Substitutions in a nanobody against a DUF3718 domain-containing protein

Target, a DUF3718 domain-containing protein from Colwelliaceae: MKPLIFITFAAFAGFVYVPASQSANLASNICEYVAVDDKGRLRKLLKSNRLKLRNVFKDVSCDNDNILIFAAKKNAKEIGQLLIKKLPKGVIESELENLVSISPQLAELAQARIN

Starting nanobody, numbered sequentially along the chain: EVQLVESGGGVVQPGGSLRLSCAASGFTFSDYIMHWVRQAPGKGPEWVSSISSSGDLILYADSVKGRFTISRDNSKNTLYLQMNSLRPEDTALYYCARTPRITVTGDGYYLNIDYSSQGTLVTVSS

Co-folded model of the target and the binder:
């Protein structure tokens, strides 16, 4: 029977700070490489850590956006194009409306992929 | 109803080991990033480790890297933390928590936790 330490808290809905670390740098580097449209560094980072782009899209948000919308907002054309090519068609279809309002260029590529 | 129920806490001597478990129910466990967070007496919550929904992205605080191992078994809806080489400064109440994503914002990297467990006490003391 574990000691009763009454800490809340159900629904601790809140922010927990993540200090700089080798691991935190991995997550932040994904977003940074997308932001500066550095496809080469992004692909190298994913490969060296055995990360799949599809899983990164599912698991990581940058400034509260998924990495496709984030790429569109940052005008990251190379990475945006890579994501539209590699992500499942259903995912691309679900993001098309958002892409139209942000990046007509990426939206055109997304529409072509779906057709 | 979402439930996260942890177990495995206790008292150990420095250098000892403990394994924490966190059983999840009431949600699709495999859709969530899972985290271990700890809170020492008189301090705020401190992030310990995270594991992505598929298990391929694993993150550790520098203070525990090499000593702690996070894992998950999606078929059993269970999150684990193997803690080795325990130190007095590891003494804390340990929680498991979920988020839908790993969120990176500006220079502050924060977990936006929507649900966490009650906590299990780990005491490292001679």
């Amino acid at each position: 029977m574990k000691p009763l330490i009454f800490i809340t808290f159900a629904a601790f809905a809140g922010f927990v700070y993540v200090p700089a670390s080798q691991s935190a740098n991995l997550a932040s580097n994904i977003c940074e490489y997308v932001a500066v449209d550095d496809k080469g560094r992004l692909r190298k980072l994913l490969k060296s850590n055995r990360l799949k782009l599809r899983n990164v899209f599912k698991d990581v948000s940058c400034d509260n956006d998924n990495i496709l919308i984030f790429a569109a907002k940052k005008n990251a054309k190379e990475i945006g194009q890579l994501l539209i090519k590699k992500l499942p068609k259903g995912v691309i279809e679900s993001e098309l409306e958002n892409l139209v309002s942000i990046s007509p260029q990426l939206a055109e590529l997304a529409q072509a992929r779906i057709n | 109803e979402v439930q996260l129920v942890e177990s495995g806490g206790g008292v150990v001597q420095p250098g000892g080991s403990l394994r924490l478990s966190c059983a999840a129910s009431g949600f699709t466990f495999s859709d969530y990033i899972m985290h271990w967070v700890r809170q020492a007496p008189g301090k705020g919550p401190e992030w310990v480790s995270s594991i992505s929904s598929s298990g391929d992205l694993i993150l550790y605080a520098d203070s525990v890297k090499g000593r702690f191992t996070i894992s998950r078994d999606n078929s059993k809806n269970t999150l684990y933390l193997q803690m080795n080489s325990l130190r007095p400064e590891d003494t804390a109440l340990y929680y498991c928590a979920r988020t839908p994503r790993i969120t990176v914002t500006g220079d502050g990297y924060y977990l936006n936790i929507d649900y966490s467990s009650q906590g299990t006490l780990v005491t490292v003391s001679s």

All structures and binding effects described here are computed predictions, not measurements.

Problem: Would the nanobody's I102R variant, altered in CDR3, be expected to bind less well than the starting design?

Solution: Yes, predicted binding is far weaker. I102 forms backbone hydrogen bonds with target D59 and S61, and with arginine the complex cannot be modelled reliably. A long, charged side chain may disrupt that pairing. I102 stays.

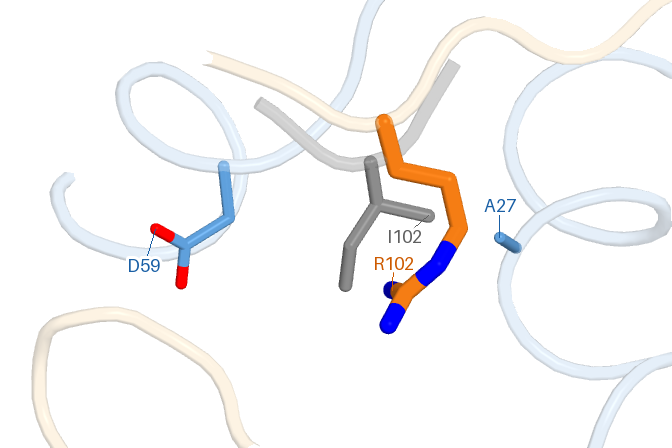
I102R beside target A27 and D59, with the old side chain gray, the new one orange and target residues blue. Throughout, dashed lines are the polar contacts of just the one model drawn; a bond that most other predictions lack is treated as absent in the text.

Problem: Is predicted binding increased, decreased or unchanged by Y109L in CDR3?

Solution: Increased. Leucine keeps tyrosine's backbone pairing and packing with target V18 and adds contact with target A24. A compact aliphatic side chain probably fits this nonpolar patch better, although some contacts elsewhere disappear. Y109L is carried forward.

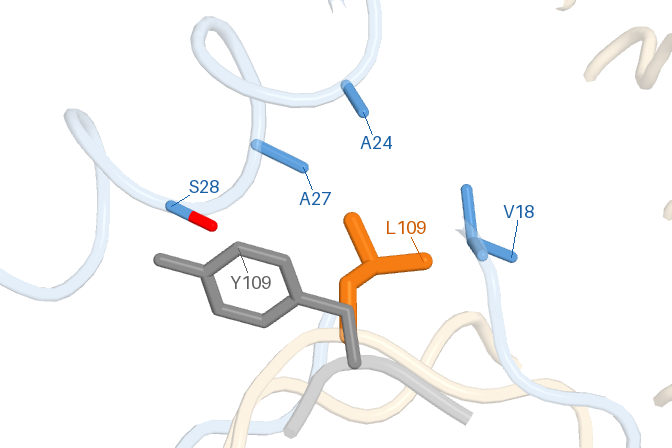
Y109L beside target V18, A24, A27 and S28.

Problem: Should R101H, also in CDR3, be avoided?

Solution: Not necessarily; it is predicted to be neutral. Histidine rests against target D59 and S61 as arginine does, but lacks its hydrogen bond to the backbone of target K58, which therefore seems dispensable. The substitution is not kept.

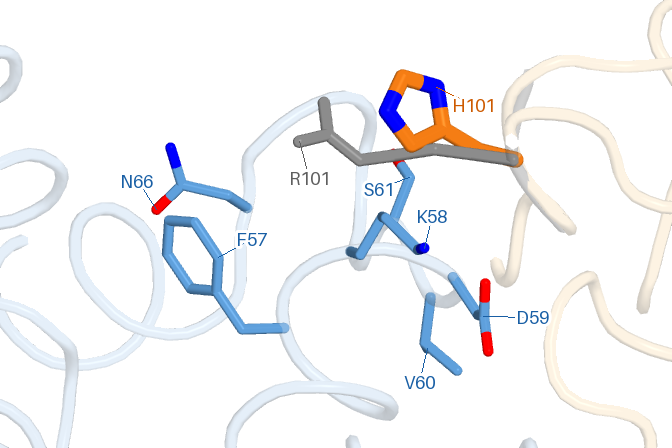
R101H beside target K58, D59 and S61.

Problem: If the CDR2 variant S53D/L57Q were made, would it lose grip on the target?

Solution: Yes, its modelled grip loosens greatly. S53 hydrogen-bonds to target D59, and L57 lies against target L26 and L51; the variant yields no trustworthy structure. Repulsion between aspartates or a spoiled hydrophobic contact could each be responsible. Neither substitution is kept.

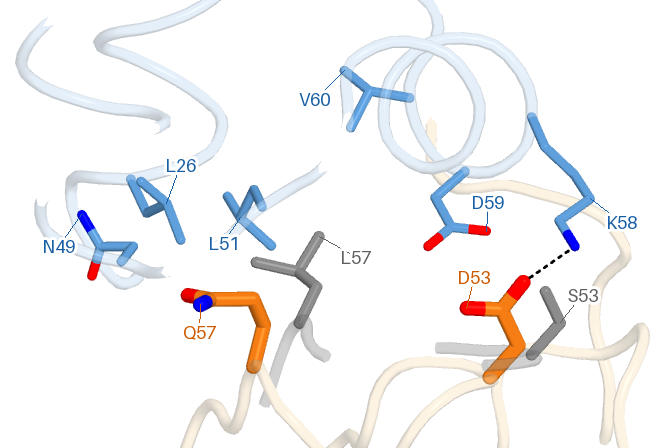
S53D/L57Q beside target L26, L51, K58 and D59.

Problem: How does D56T, in CDR2, stack up against the best design so far?

Solution: Behind it in predicted binding. D56 contacts target L51 and N55 and hydrogen-bonds to the latter, whereas threonine only grazes both. Nanobody D31 also loses its salt bridge to target K58. These losses apparently outweigh removing a negative charge near target D59, so D56 stays.

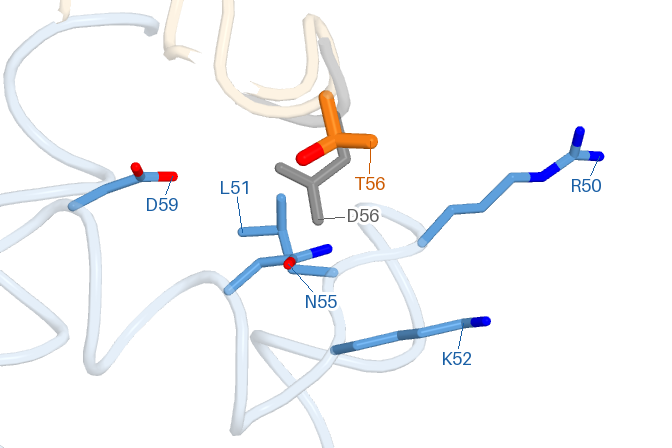
D56T beside target L51, N55 and D59.

Problem: Would the CDR3 variant T103K/L109F bind less well than the best design so far?

Solution: Yes, it is predicted to bind less well. Lysine trades threonine's hydrogen bond with target S61 for one with target N64, while phenylalanine keeps leucine's contacts. The salt bridge from nanobody D31 to target K58 also goes. Neither substitution can be blamed alone, and both are dropped.

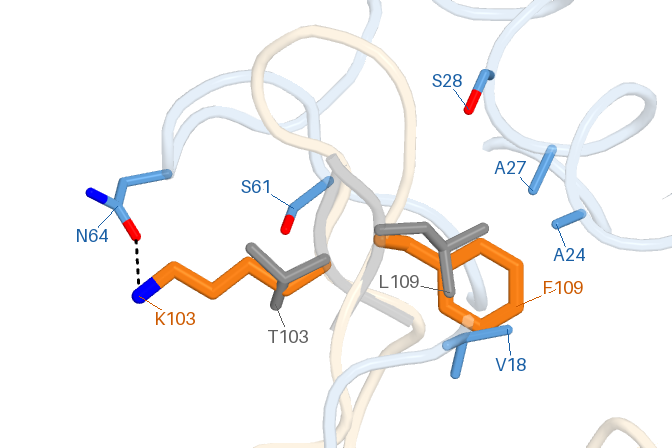
T103K/L109F beside target V18, A24, S61 and N64.

Problem: Does S53R in CDR2 increase binding, decrease it or leave it unchanged?

Solution: Computed binding is about unchanged. Serine's hydrogen bond to target D59 becomes a salt bridge, and arginine also engages target K58. However, nanobody S30 and D31 lose their hold on that lysine, which may cancel the gain. S53 stays.

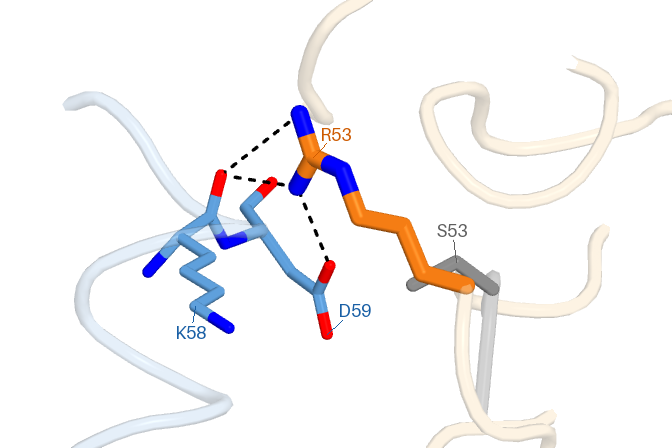
S53R beside target K58 and D59.

Problem: Should the neighbouring substitution S52G be avoided?

Solution: No, it boosts predicted binding. Neither serine nor glycine makes much contact with target D59, but nanobody S53 gains a backbone hydrogen bond to it. Glycine's flexibility may let the loop settle around this aspartate. S52G joins Y109L.

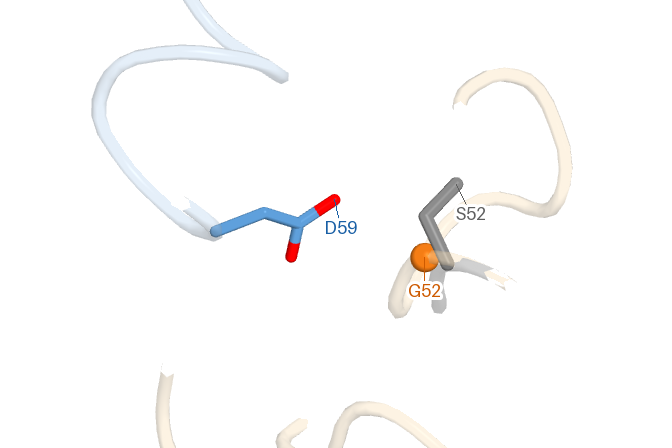
S52G beside target D59.

Problem: If L109F/I113T were made in CDR3, would the nanobody lose grip?

Solution: No, its expected grip stays about the same. Phenylalanine holds target V18 but loses target A24. Threonine keeps isoleucine's backbone bond to target G14, while its packing shifts from target F12 and V16 to A13 and G14. New hydrogen bonds to target A20 and S23 may compensate. The pair is set aside.

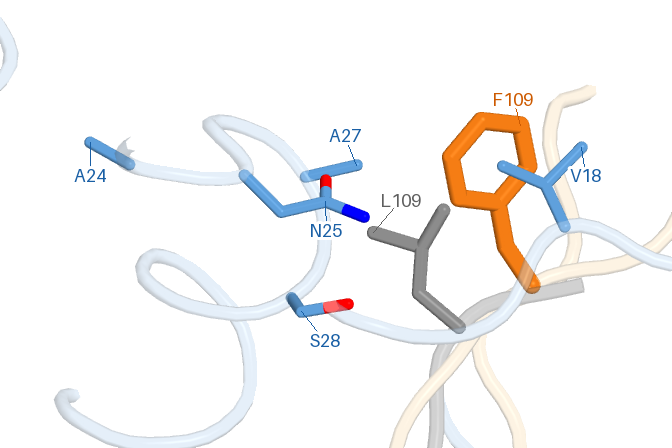
L109F beside target V18, A24 and N25.

Problem: How does I33V/R101T, spanning CDR1 and CDR3, compare with the best design so far?

Solution: It comes out ahead in predicted binding. Valine touches target D59 just as isoleucine does. Threonine gives up arginine's bond to the target K58 backbone, stays against target D59, adds V60 and hydrogen-bonds to S61. Smaller side chains may fit this stretch more comfortably, though this design cannot apportion the credit. Both are carried forward.

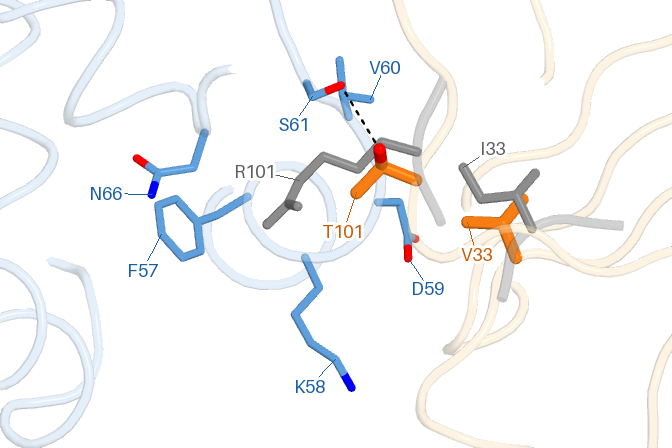
I33V/R101T beside target K58, D59, V60 and S61.

Problem: Would T103A, in CDR3, bind less well than the best design so far?

Solution: No, it is predicted to bind about as well. Alanine loses threonine's hydrogen bond to target S61 and scarcely reaches that residue. The bond seems to matter little, perhaps because nanobody T101 also engages this serine. T103 stays.

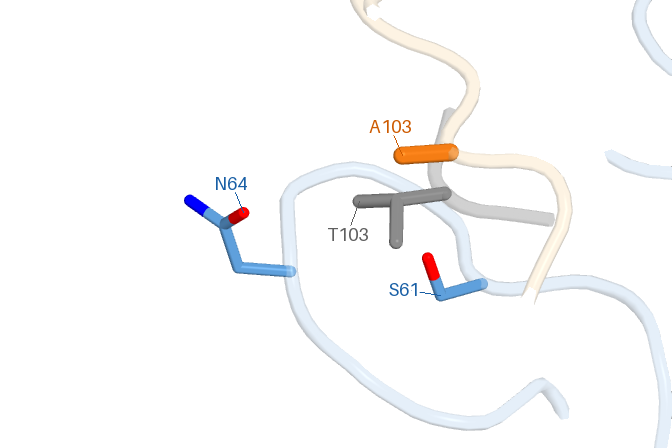
T103A beside target S61 and N64.

Problem: Is binding increased, decreased or unchanged by D56Q/T101Y, in CDR2 and CDR3?

Solution: About unchanged, by prediction. Glutamine preserves aspartate's contacts with target L51 and N55, removes the charge near target D59 and bonds to the target K52 backbone. Tyrosine leans on target D59 and S61 without threonine's hydrogen bond. Gains and losses may balance, and neither substitution is kept.

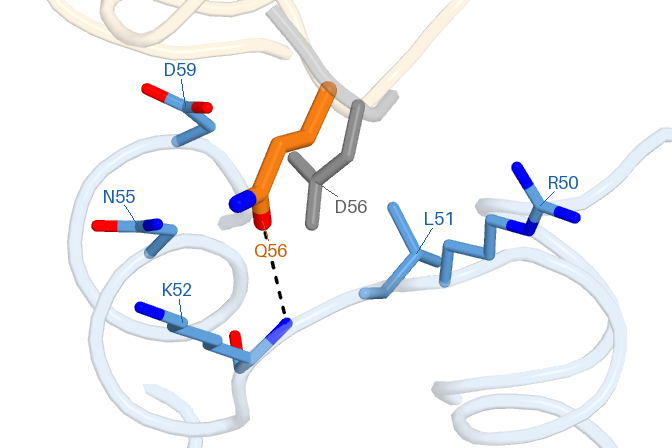
D56Q beside target L51, K52, N55 and D59.

Problem: Should I113L, late in CDR3, be avoided?

Solution: Not necessarily; its computed effect is neutral. In the best design so far, I113 only brushes target F12 and V16. Leucine makes a backbone hydrogen bond with target G14 without evident benefit, suggesting a tolerant position. I113 stays.

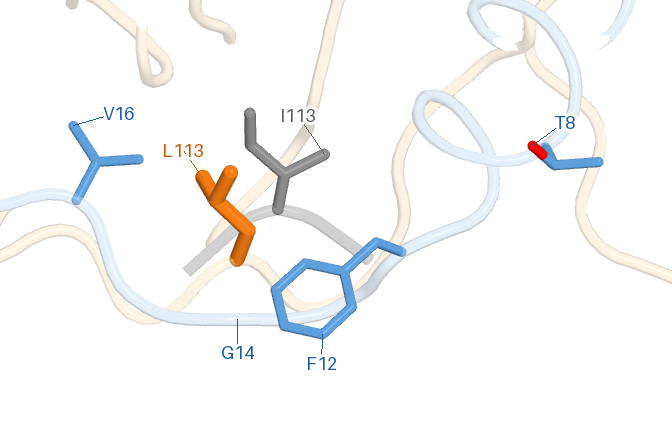
I113L beside target F12, G14 and V16.

Problem: If the adjacent substitution D114K were made, would the nanobody lose grip?

Solution: No, its modelled grip is much the same. Aspartate hardly meets target T8, and lysine hardly meets target A13. The position probably lies too far toward the rim for charge reversal to matter. D114 stays.

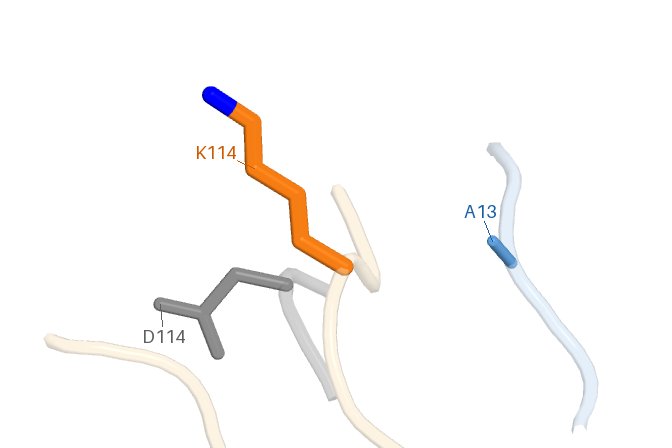
D114K beside target A13, with the old nanobody laid onto the new pose.

Problem: How does T101D, in CDR3, stack up against the best design so far?

Solution: Roughly level in predicted binding. Aspartate loses contact with target V60 but still touches target D59 and hydrogen-bonds to target S61. The contacts do not explain why neighbouring negative charges carry no clear penalty. T101 stays.

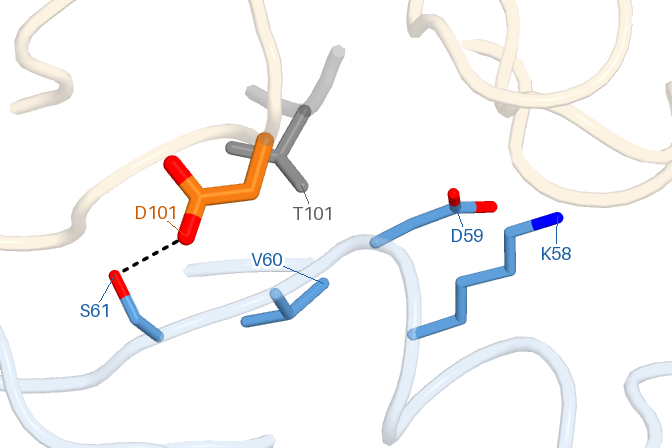
T101D beside target D59, V60 and S61.

Problem: Would T101R, which restores the starting residue, bind less well than the best design so far?

Solution: No, it is expected to bind about as well. Arginine exchanges threonine's hydrogen bond to target S61 for bonds to the backbone of target F57 and K58. Since either residue serves alongside nanobody V33, the earlier paired gain may owe more to I33V. T101 is retained.

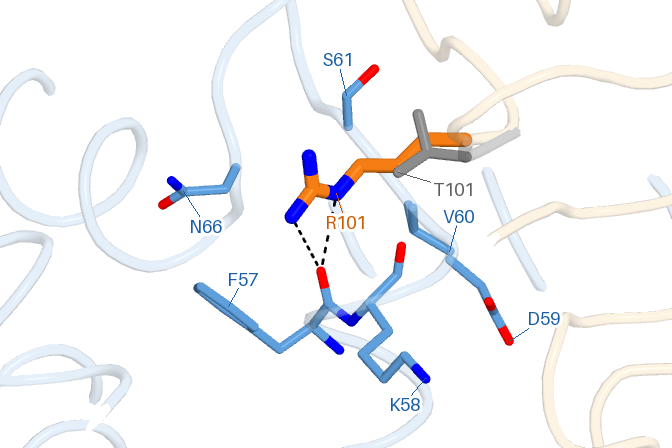
T101R beside target F57, K58, D59, V60 and S61.

Problem: Does N112Y in CDR3 increase binding, decrease it or leave it unchanged?

Solution: Predicted binding is about unchanged. Asparagine has no consistent partner, while tyrosine lies against target F15. This aromatic contact may be too exposed to add much, and N112 stays.

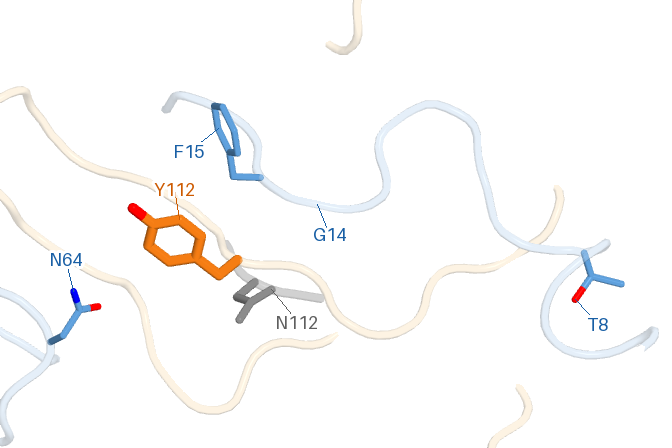
N112Y beside target G14 and F15.

The best design overall carries I33V/S52G/R101T/Y109L and is predicted to bind far better than the start, with a confidently modelled interface.

Final nanobody: EVQLVESGGGVVQPGGSLRLSCAASGFTFSDYVMHWVRQAPGKGPEWVSSIGSSGDLILYADSVKGRFTISRDNSKNTLYLQMNSLRPEDTALYYCARTPTITVTGDGLYLNIDYSSQGTLVTVSS

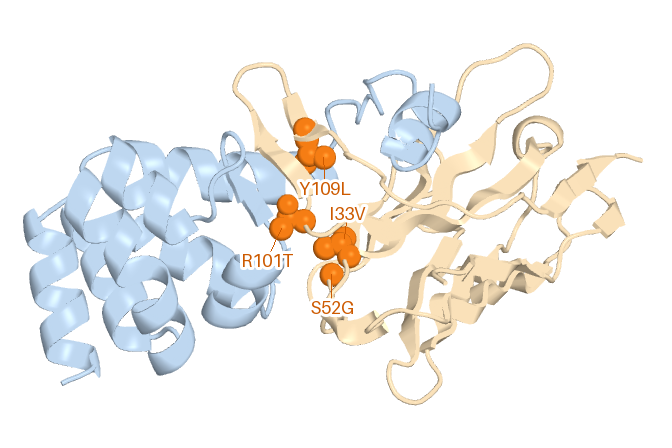
The final complex, with the target pale blue, the nanobody pale orange and side chains that differ from the start as orange spheres.

The predictions favor a binder whose CDR3 pairs backbone to backbone with the target: I102 and V104 along target D59, S61 and D63, and L109 with target V18. Aliphatic side chains back this up, with nanobody V104 against target A27, S28 and C31, and nanobody L57 against target L26 and L51. Leucine is preferred to tyrosine at nanobody position 109, where it meets target V18 and A24.

Around target D59, the predictions favor small nanobody residues: valine at 33, glycine at 52 and a hydrogen-bond donor such as serine at 53, although arginine also serves there. Nanobody position 56 appears to need a polar side chain that reaches target L51 and N55. Position 101 accepts varied chemistry, and the single substitutions T103A, N112Y, I113L and D114K change predicted binding little, so an extra contact need not mean a gain. The substitutions to avoid are I102R and the S53D/L57Q pair above all, followed by D56T and the T103K/L109F pair.